An arginine on one of the target's helices, with a second arginine right beside it, gives this binding site its character: long, positively charged side chains that offer both carbon to lean against and nitrogens for hydrogen bonds. The target is Nlp, a DNA-binding transcriptional regulator from an unclassified Candidatus Accumulibacter, and the binder is a nanobody. Every structure and binding effect here is computed, not measured.

The target sequence: MEPADIQCALKKARTSQAEIARKLGVSPTTVTYVVTGKSTSRRIATAIAAATGLTLDVLWPGRYSTPKETA

The starting nanobody: EVQLVESGGGLVQPGGSLRLSCTTSTSLLRLNAMGWYRQAPGKQRELVASISKSGTIYYADSMKGRFTISRDNARNTVFLEMNNLTTEDTAVYYCNAEFSRGEYDIDDYWGQGTQVTVSS

Computed backbone of the complex, before any changes:
């Protein structure tokens, strides 16, 4: 999804990037970086997915795959 | 170089309780957050609970009311108290430490995992 679509999904869920930041104890800027793909944080990304009711793969395709490696 | 060691997993009957522990090689106050994830066979690793450096606690909605995260900063240890367990809670539980060197540089450190099996 594009960052704007993610932000829209948060608004539709009656929450915000700032609210996600408060719940996790991180700065709003850090949440913005995860939304735009400038940074990866499984903790922040998972909280956004739960809030929007979407999966990580829908929000950020291929960015947060479950580790299934033999190594 | 953060090393994590989990303990406390095992076999428990439905309705039972377990307490997981995770000891880190560094001060908890140097980390952004500590947390617990779990991964059942064939499923994605999911966040169960986290506690930030400042003490802000998060629970995934599916674990709400049954699980409690806490920490002992003096012993560099984070705990996950799990109550009223069901077979759906069967998974490998991983301790996670989040470390940031900058706003763009966020690293996750993982333990080896501890198996929790809920079976009658």
């Amino acid at each position: 999804m594009e960052p704007a679509d993610i932000q829209c999904a948060l608004k539709k869920a009656r929450t915000s990037q700032a609210e996600i930041a408060r719940k996790l104890g991180v700065s709003p800027t850090t949440v913005t970086y995860v939304v735009t793909g400038k940074s990866t944080s499984r903790r922040i990304a998972t909280a956004i997915a739960a809030a929007t009711g979407l999966t990580l793969d829908v929000l950020w395709p291929g960015r947060y795959s479950t580790p299934k490696e033999t190594a | 170089e953060v090393q994590l060691v989990e303990s406390g997993g095992g076999l428990v009957q439905p309705g039972g309780s377990l307490r997981l522990s995770c000891t880190t090689s560094t001060s908890l106050l140097r980390l952004n957050a500590m947390g617990w994830y779990r991964q059942a066979p064939g499923k994605q690793r999911e966040l169960v609970a986290s506690i930030s450096k400042s003490g802000t606690i998060y629970y995934a909605d599916s674990m709400k009311g049954r699980f409690t995260i806490s920490r002992d900063n003096a012993r560099n240890t984070v705990f996950l108290e799990m109550n009223n367990l069901t077979t759906e809670d069967t998974a490998v539980y991983y301790c996670n430490a989040e470390f940031s060197r900058g706003e763009y540089d966020i690293d996750d450190y993982w333990g080896q995992g501890t198996q929790v099996t809920v079976s009658s």

Numbering runs sequentially along each chain, with no antibody scheme. That arginine is the target's R43. At the start, the binder's A33, L47 and S50 lie against it, E98 forms a salt bridge with it, and Y37 hydrogen-bonds to its backbone. The binder's Y37 and W110 also rest on target R42. In the binder's CDR2 loop, T56 and Y58 cover target L24, while Y104 in CDR3 meets target Y33. Each step mutates the parent, meaning the best design so far.

Would T56V with E103R compromise the binder's hold on the target? Unlikely; the hold is predicted to tighten, and both mutations carry forward. Valine lies against target L24 and G25 as threonine did, but replaces a hydroxyl with a methyl, which plausibly suits the leucine. In CDR3, E103 only grazed target Y33 and S39, whereas R103 settles against Y33. Binder I106 also gains contact with target S41. Neither mutation can be credited alone.

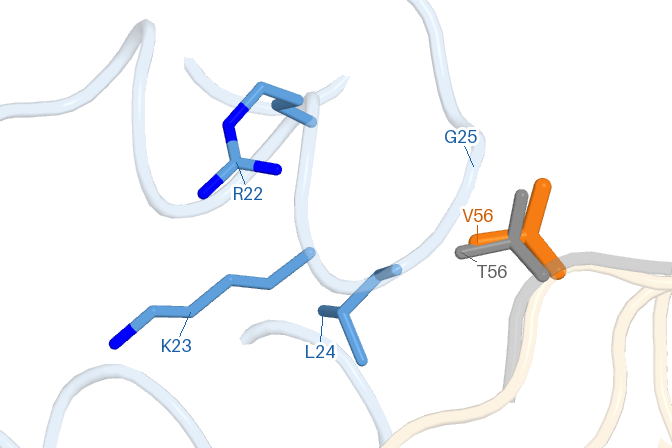
T56V beside target R22, K23, L24 and G25, with the old side chain in gray, the new one in orange and the target's residues in blue. Throughout, dashed lines are the polar contacts of just the one model drawn; the description keeps to bonds found in a majority of the models.

How does the D108E variant bind compared with the parent? More tightly, by prediction, so it becomes the new parent. The CDR3 aspartate hardly reached target R42, but glutamate, one carbon longer, forms a salt bridge with it. That seems to outweigh losing the binder's Y37 hydrogen bond and the recent R103 and I106 contacts.

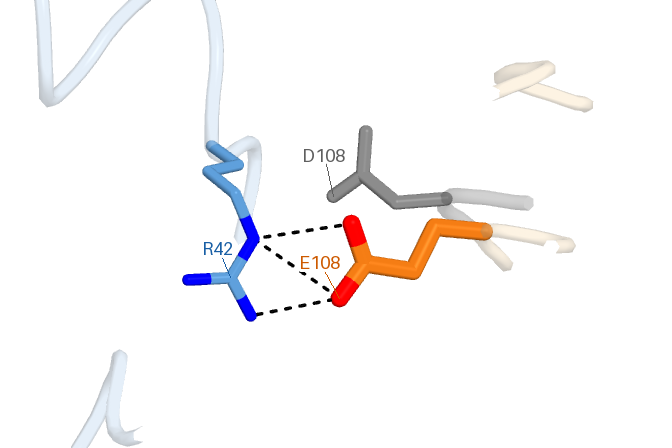
D108E shown with target R42.

Is the variant with Y58K and E108D an improvement over the parent? No, it is predicted to be a long way backward. Binder Y58 had lain across target L24 and A47, and E108 had paired with target R42. The variant cannot be placed reliably on the target, and either the missing ring or the shortened acid could contribute.

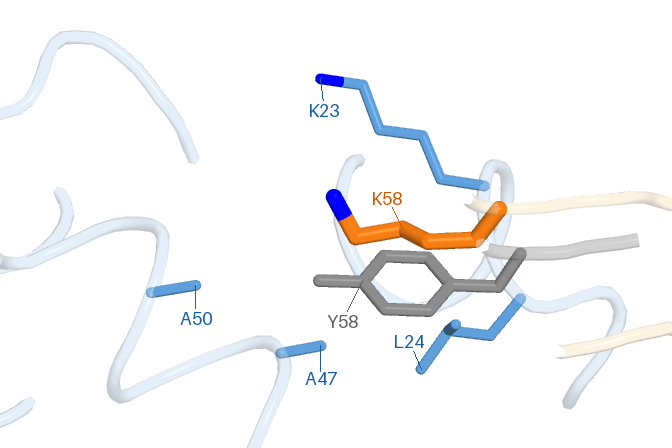
Y58K near target K23, L24, A47 and A50.

Is S52T with Y104I an upgrade? No, a predicted downgrade. Isoleucine keeps the backbone hydrogen bond to target S39 and lies against target Y33 and S39, but gives up tyrosine's contact with target K38. T52, like the serine, only skims the target. Elsewhere the binder gains contacts through Y37, S50 and E108, while V56 leaves target L24, Y58 leaves target A47 and E98 sits less closely on target R43. The cost cannot be assigned to one mutation.

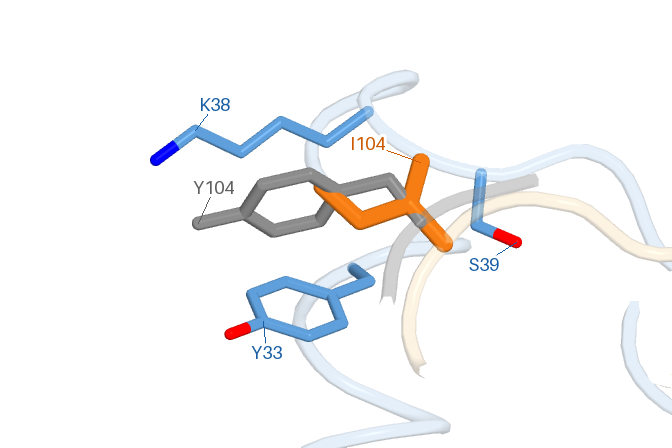
Y104I with target Y33, K38 and S39.

Is binding lower or higher after S52Y? Much lower, in the prediction, with no dependable bound arrangement. The binder's small serine sits just at the edge of target L24 and G25, so a bulky ring may simply have no room there.

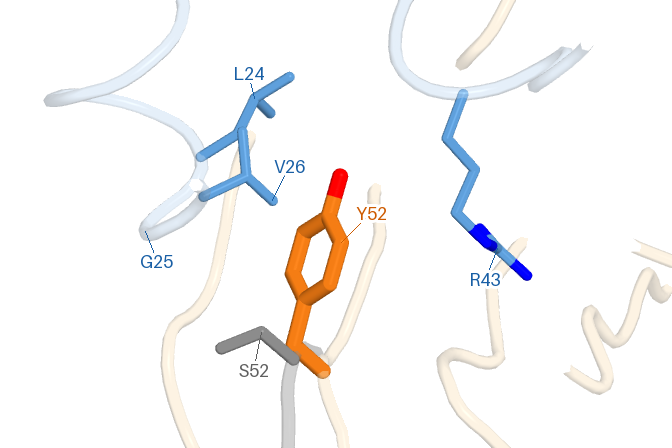
S52Y near target L24, G25, V26 and R43.

Does A33S with F99L hurt binding? No, the pair is predicted to help, and both join the parent. S33 in CDR1 rests on target R43 as alanine did, and binder position 99 has no lasting contact before or after. The differences appear nearby: binder S50 now lies against R43 and hydrogen-bonds to it, and the backbone of V56 bonds to it too, while E98 loses its salt bridge and packing there. The arginine appears to settle differently toward CDR2, though which mutation causes this is unresolved.

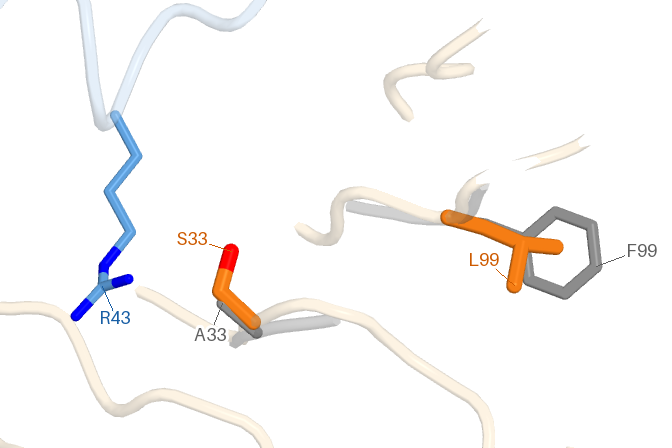
A33S and F99L shown with target R43.

Would S54G compromise the hold? Unlikely; the computed hold stays about the same, and the parent keeps its serine. That CDR2 residue only brushed target G25, and glycine makes no consistent contact, so there was probably little to lose.

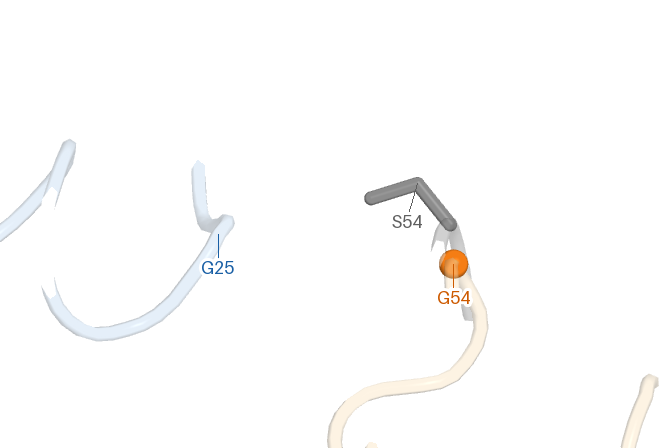
S54G beside target G25.

How does the Y58S variant bind compared with the parent? It is predicted to bind more weakly. Tyrosine's ring spanned target L24 and A47, whereas serine makes only glancing contact with target K23, L24 and R43. It seems too short to cover this nonpolar patch.

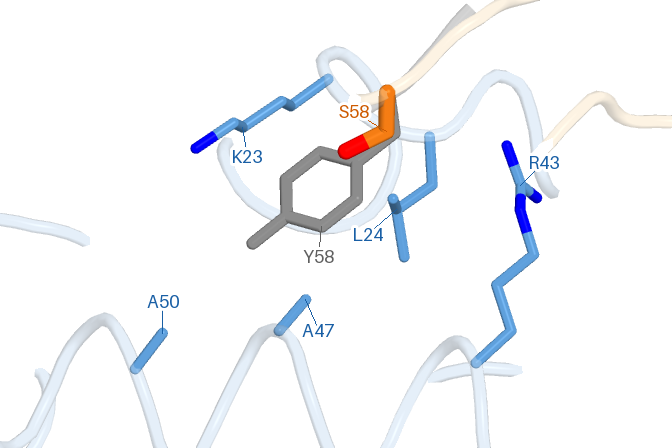
Y58S among target K23, L24, R43, A47 and A50.

Is Y58K on its own an improvement? No, predicted binding falls sharply, and no convincing complex emerges. Binder E108 is intact this time, so the lysine is enough to do the damage. It likely puts a positive charge where a flat ring covered target L24 and A47, close to the already positive K23 and R43 of the target.

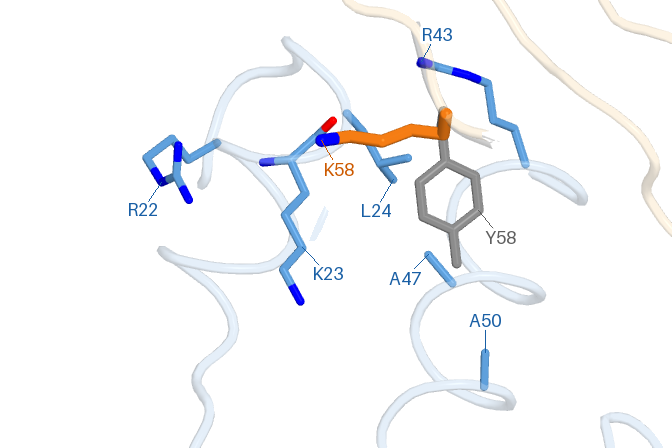
Y58K laid onto the parent's pose, with target R22, K23, L24, R43, A47 and A50.

Is S54N with Y58P an upgrade? No, a large predicted downgrade. N54 brushes target G25 just as serine did, while P58 keeps target L24 but loses A47. Proline is the likelier culprit, since it offers less surface and constrains the backbone, but this step does not separate the two.

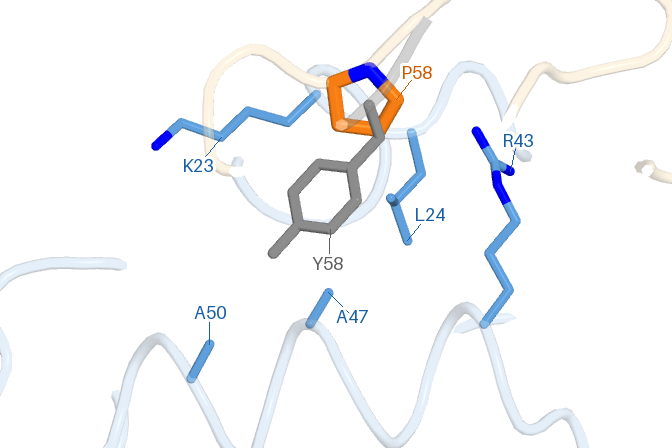
Y58P with target K23, L24, R43, A47 and A50.

Is binding lower or higher after S52E? Far lower, as modelled, and the binder finds no settled position. Its S52 lightly touches target L24, G25 and R43, so an acid might look like a natural partner for the arginine. Yet glutamate fares as badly as tyrosine did, suggesting that space matters more than charge here.

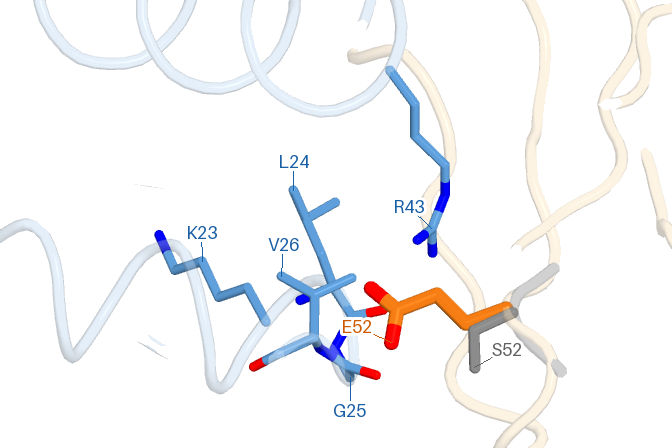
S52E laid onto the parent's pose, with target K23, L24, G25, V26 and R43.

Does Y58H hurt binding? Yes, it is predicted to hurt badly, leaving no trustworthy complex to inspect. Histidine is aromatic, but smaller and more polar than tyrosine. Having a ring is apparently not enough to cover target L24 and A47.

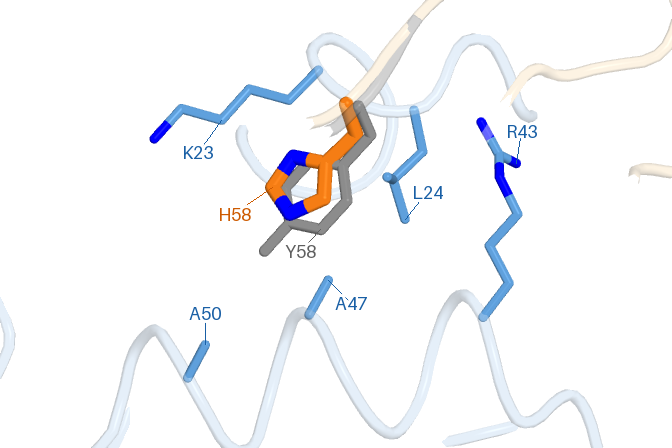
Y58H near target K23, L24, R43, A47 and A50.

Would S50E with Y104G compromise the hold? Yes, severely, according to the prediction. Binder S50 had hydrogen-bonded to target R43, and Y104 had rested on target Y33 and K38. Glutamate may crowd the arginine, while glycine removes the ring and may loosen CDR3. With no reliable structure for the variant, both remain guesses.

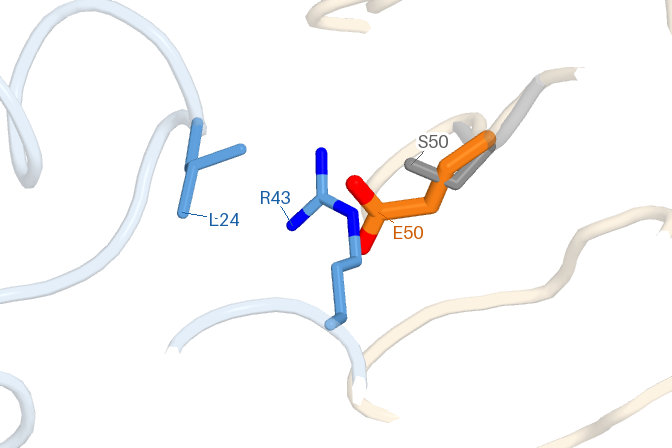
S50E laid onto the parent's pose, with target L24 and R43.

How does the variant with S52E and Y104E bind compared with the parent? Far more weakly, in the computation, and again without a well-defined complex. S52E was already very costly alone, so this says little about putting an acid where the binder's tyrosine met target Y33 and K38.

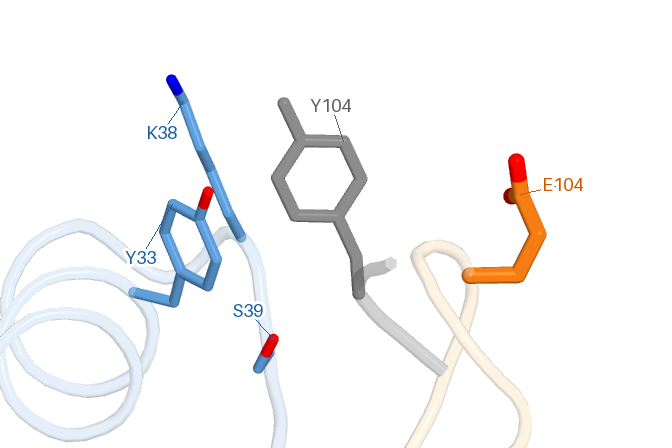
Y104E laid onto the parent's pose, with target Y33, K38 and S39.

Is the V56K variant an improvement over the parent? No, it is a major predicted setback. Lysine keeps valine's contacts with target L24 and G25 and its backbone hydrogen bond to target R43, and even adds contact with target K23. The contacts alone do not explain the drop, though a positive charge next to the target's R22 and K23 could well be repelled.

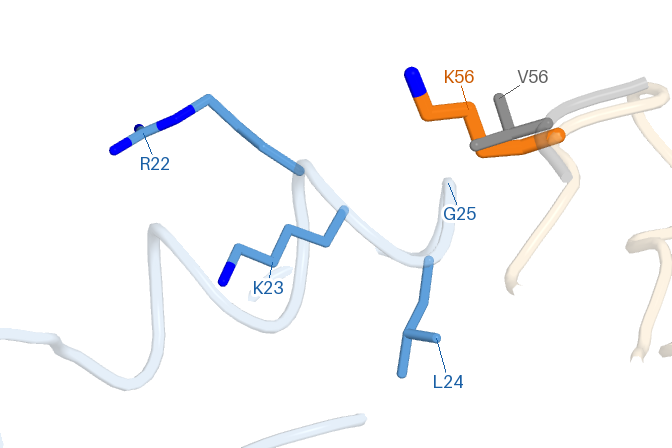
V56K beside target R22, K23, L24 and G25.

Is Y58M an upgrade? No, a downgrade in predicted binding, though milder than with lysine or histidine. Methionine still reaches target L24 and A47 and also touches target R43. Its nonpolar chain probably suits the patch, but may fit less well than tyrosine's broad, rigid ring.

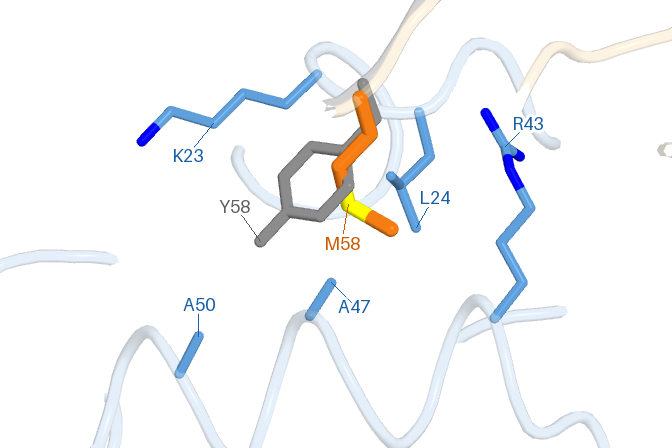
Y58M among target K23, L24, R43, A47 and A50.

Is binding lower or higher after V56S? It is expected to be lower. Serine retains the backbone hydrogen bond to target R43 but no longer sits against target L24 and G25. This suggests that valine's methyl groups make a contribution of their own.

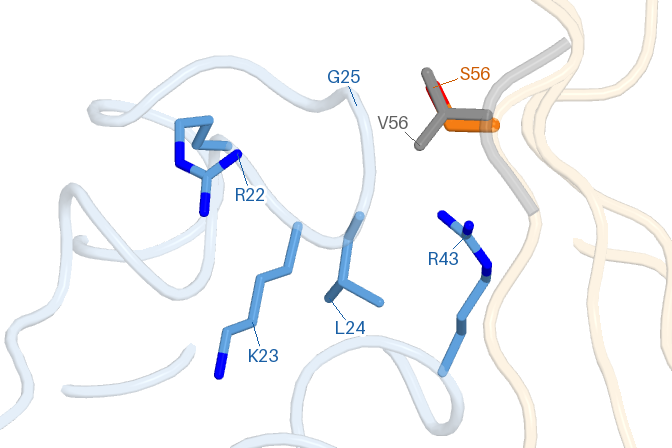
V56S with target R22, K23, L24, G25 and R43.

Does S54T with E108R hurt binding? Yes, predicted binding suffers greatly, and the binder's placement becomes uncertain. Its S54 had only a faint contact with target G25, but E108 lay against target R42 in a salt bridge. Facing that arginine with another is the more plausible cause, although the threonine is not tested alone.

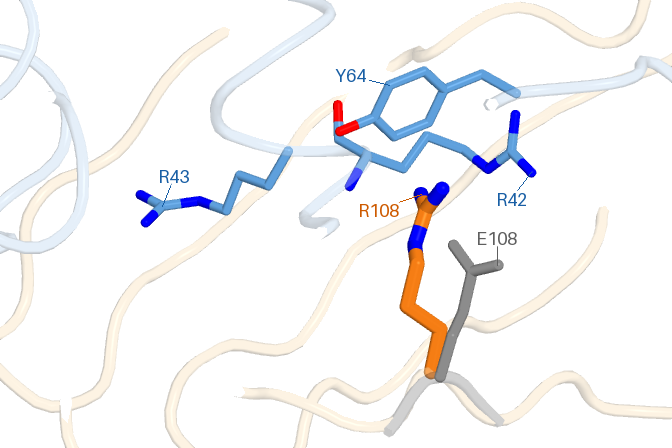
E108R laid onto the parent's pose, with target R42, R43 and Y64.

Would E98S with I106N compromise the hold? Yes, the predicted hold is far weaker. Binder E98 had nestled against target S41, hydrogen-bonding to it and to the backbone of target R42 and R43; serine makes no stable contact. N106 bonds to the backbone of target T40, which isoleucine only grazed, and binder Y104 gains a hydrogen bond to target K38. Those gains apparently cannot replace the glutamate's network, though the two mutations are not separated.

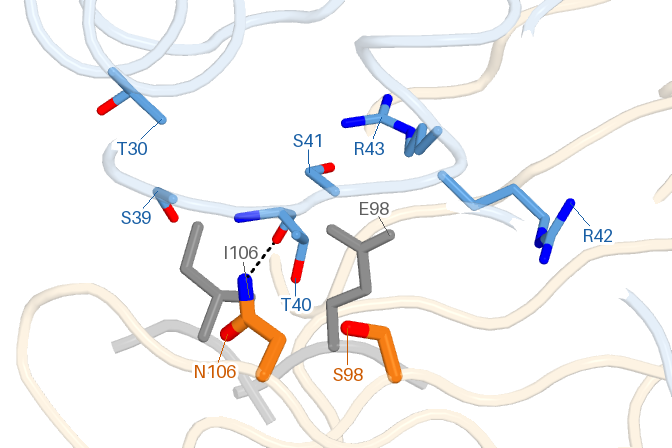
I106N and E98S with target T30, S39, T40, S41, R42 and R43.

The best design overall is therefore the parent carrying A33S, T56V, F99L, E103R and D108E. It is predicted to bind far better than the starting nanobody, with moderate confidence in the modelled interface.

Its sequence: EVQLVESGGGLVQPGGSLRLSCTTSTSLLRLNSMGWYRQAPGKQRELVASISKSGVIYYADSMKGRFTISRDNARNTVFLEMNNLTTEDTAVYYCNAELSRGRYDIDEYWGQGTQVTVSS

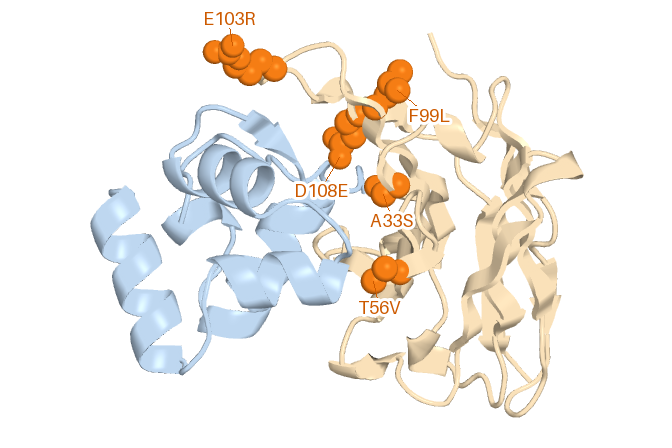
The whole final complex, with the target in pale blue, the binder in pale orange and the side chains that differ from the start as orange spheres.

What does this target want from a binder? The predictions favor a different partner for each of its neighboring arginines. Target R42 suits an acid with enough reach, glutamate rather than aspartate at binder position 108, alongside framework Y37 and W110. Target R43 suits small residues and hydrogen bonds, supplied by the binder's S33, S50 and the backbone of V56. Binder E98 ties into target S41 and the backbone of both arginines, and Y104 covers target Y33 and K38. Both look worth keeping, though each was changed only alongside another mutation.

Around target L24, the predictions favor nonpolar cover: a compact valine at binder position 56 and a tyrosine at 58, which outperforms every replacement tried. They argue against lysine or serine at either position, against large side chains at 52, and probably against a positive charge at 108. Even on this positively charged site, an acid seems to pay only where it has room and can reach a partner.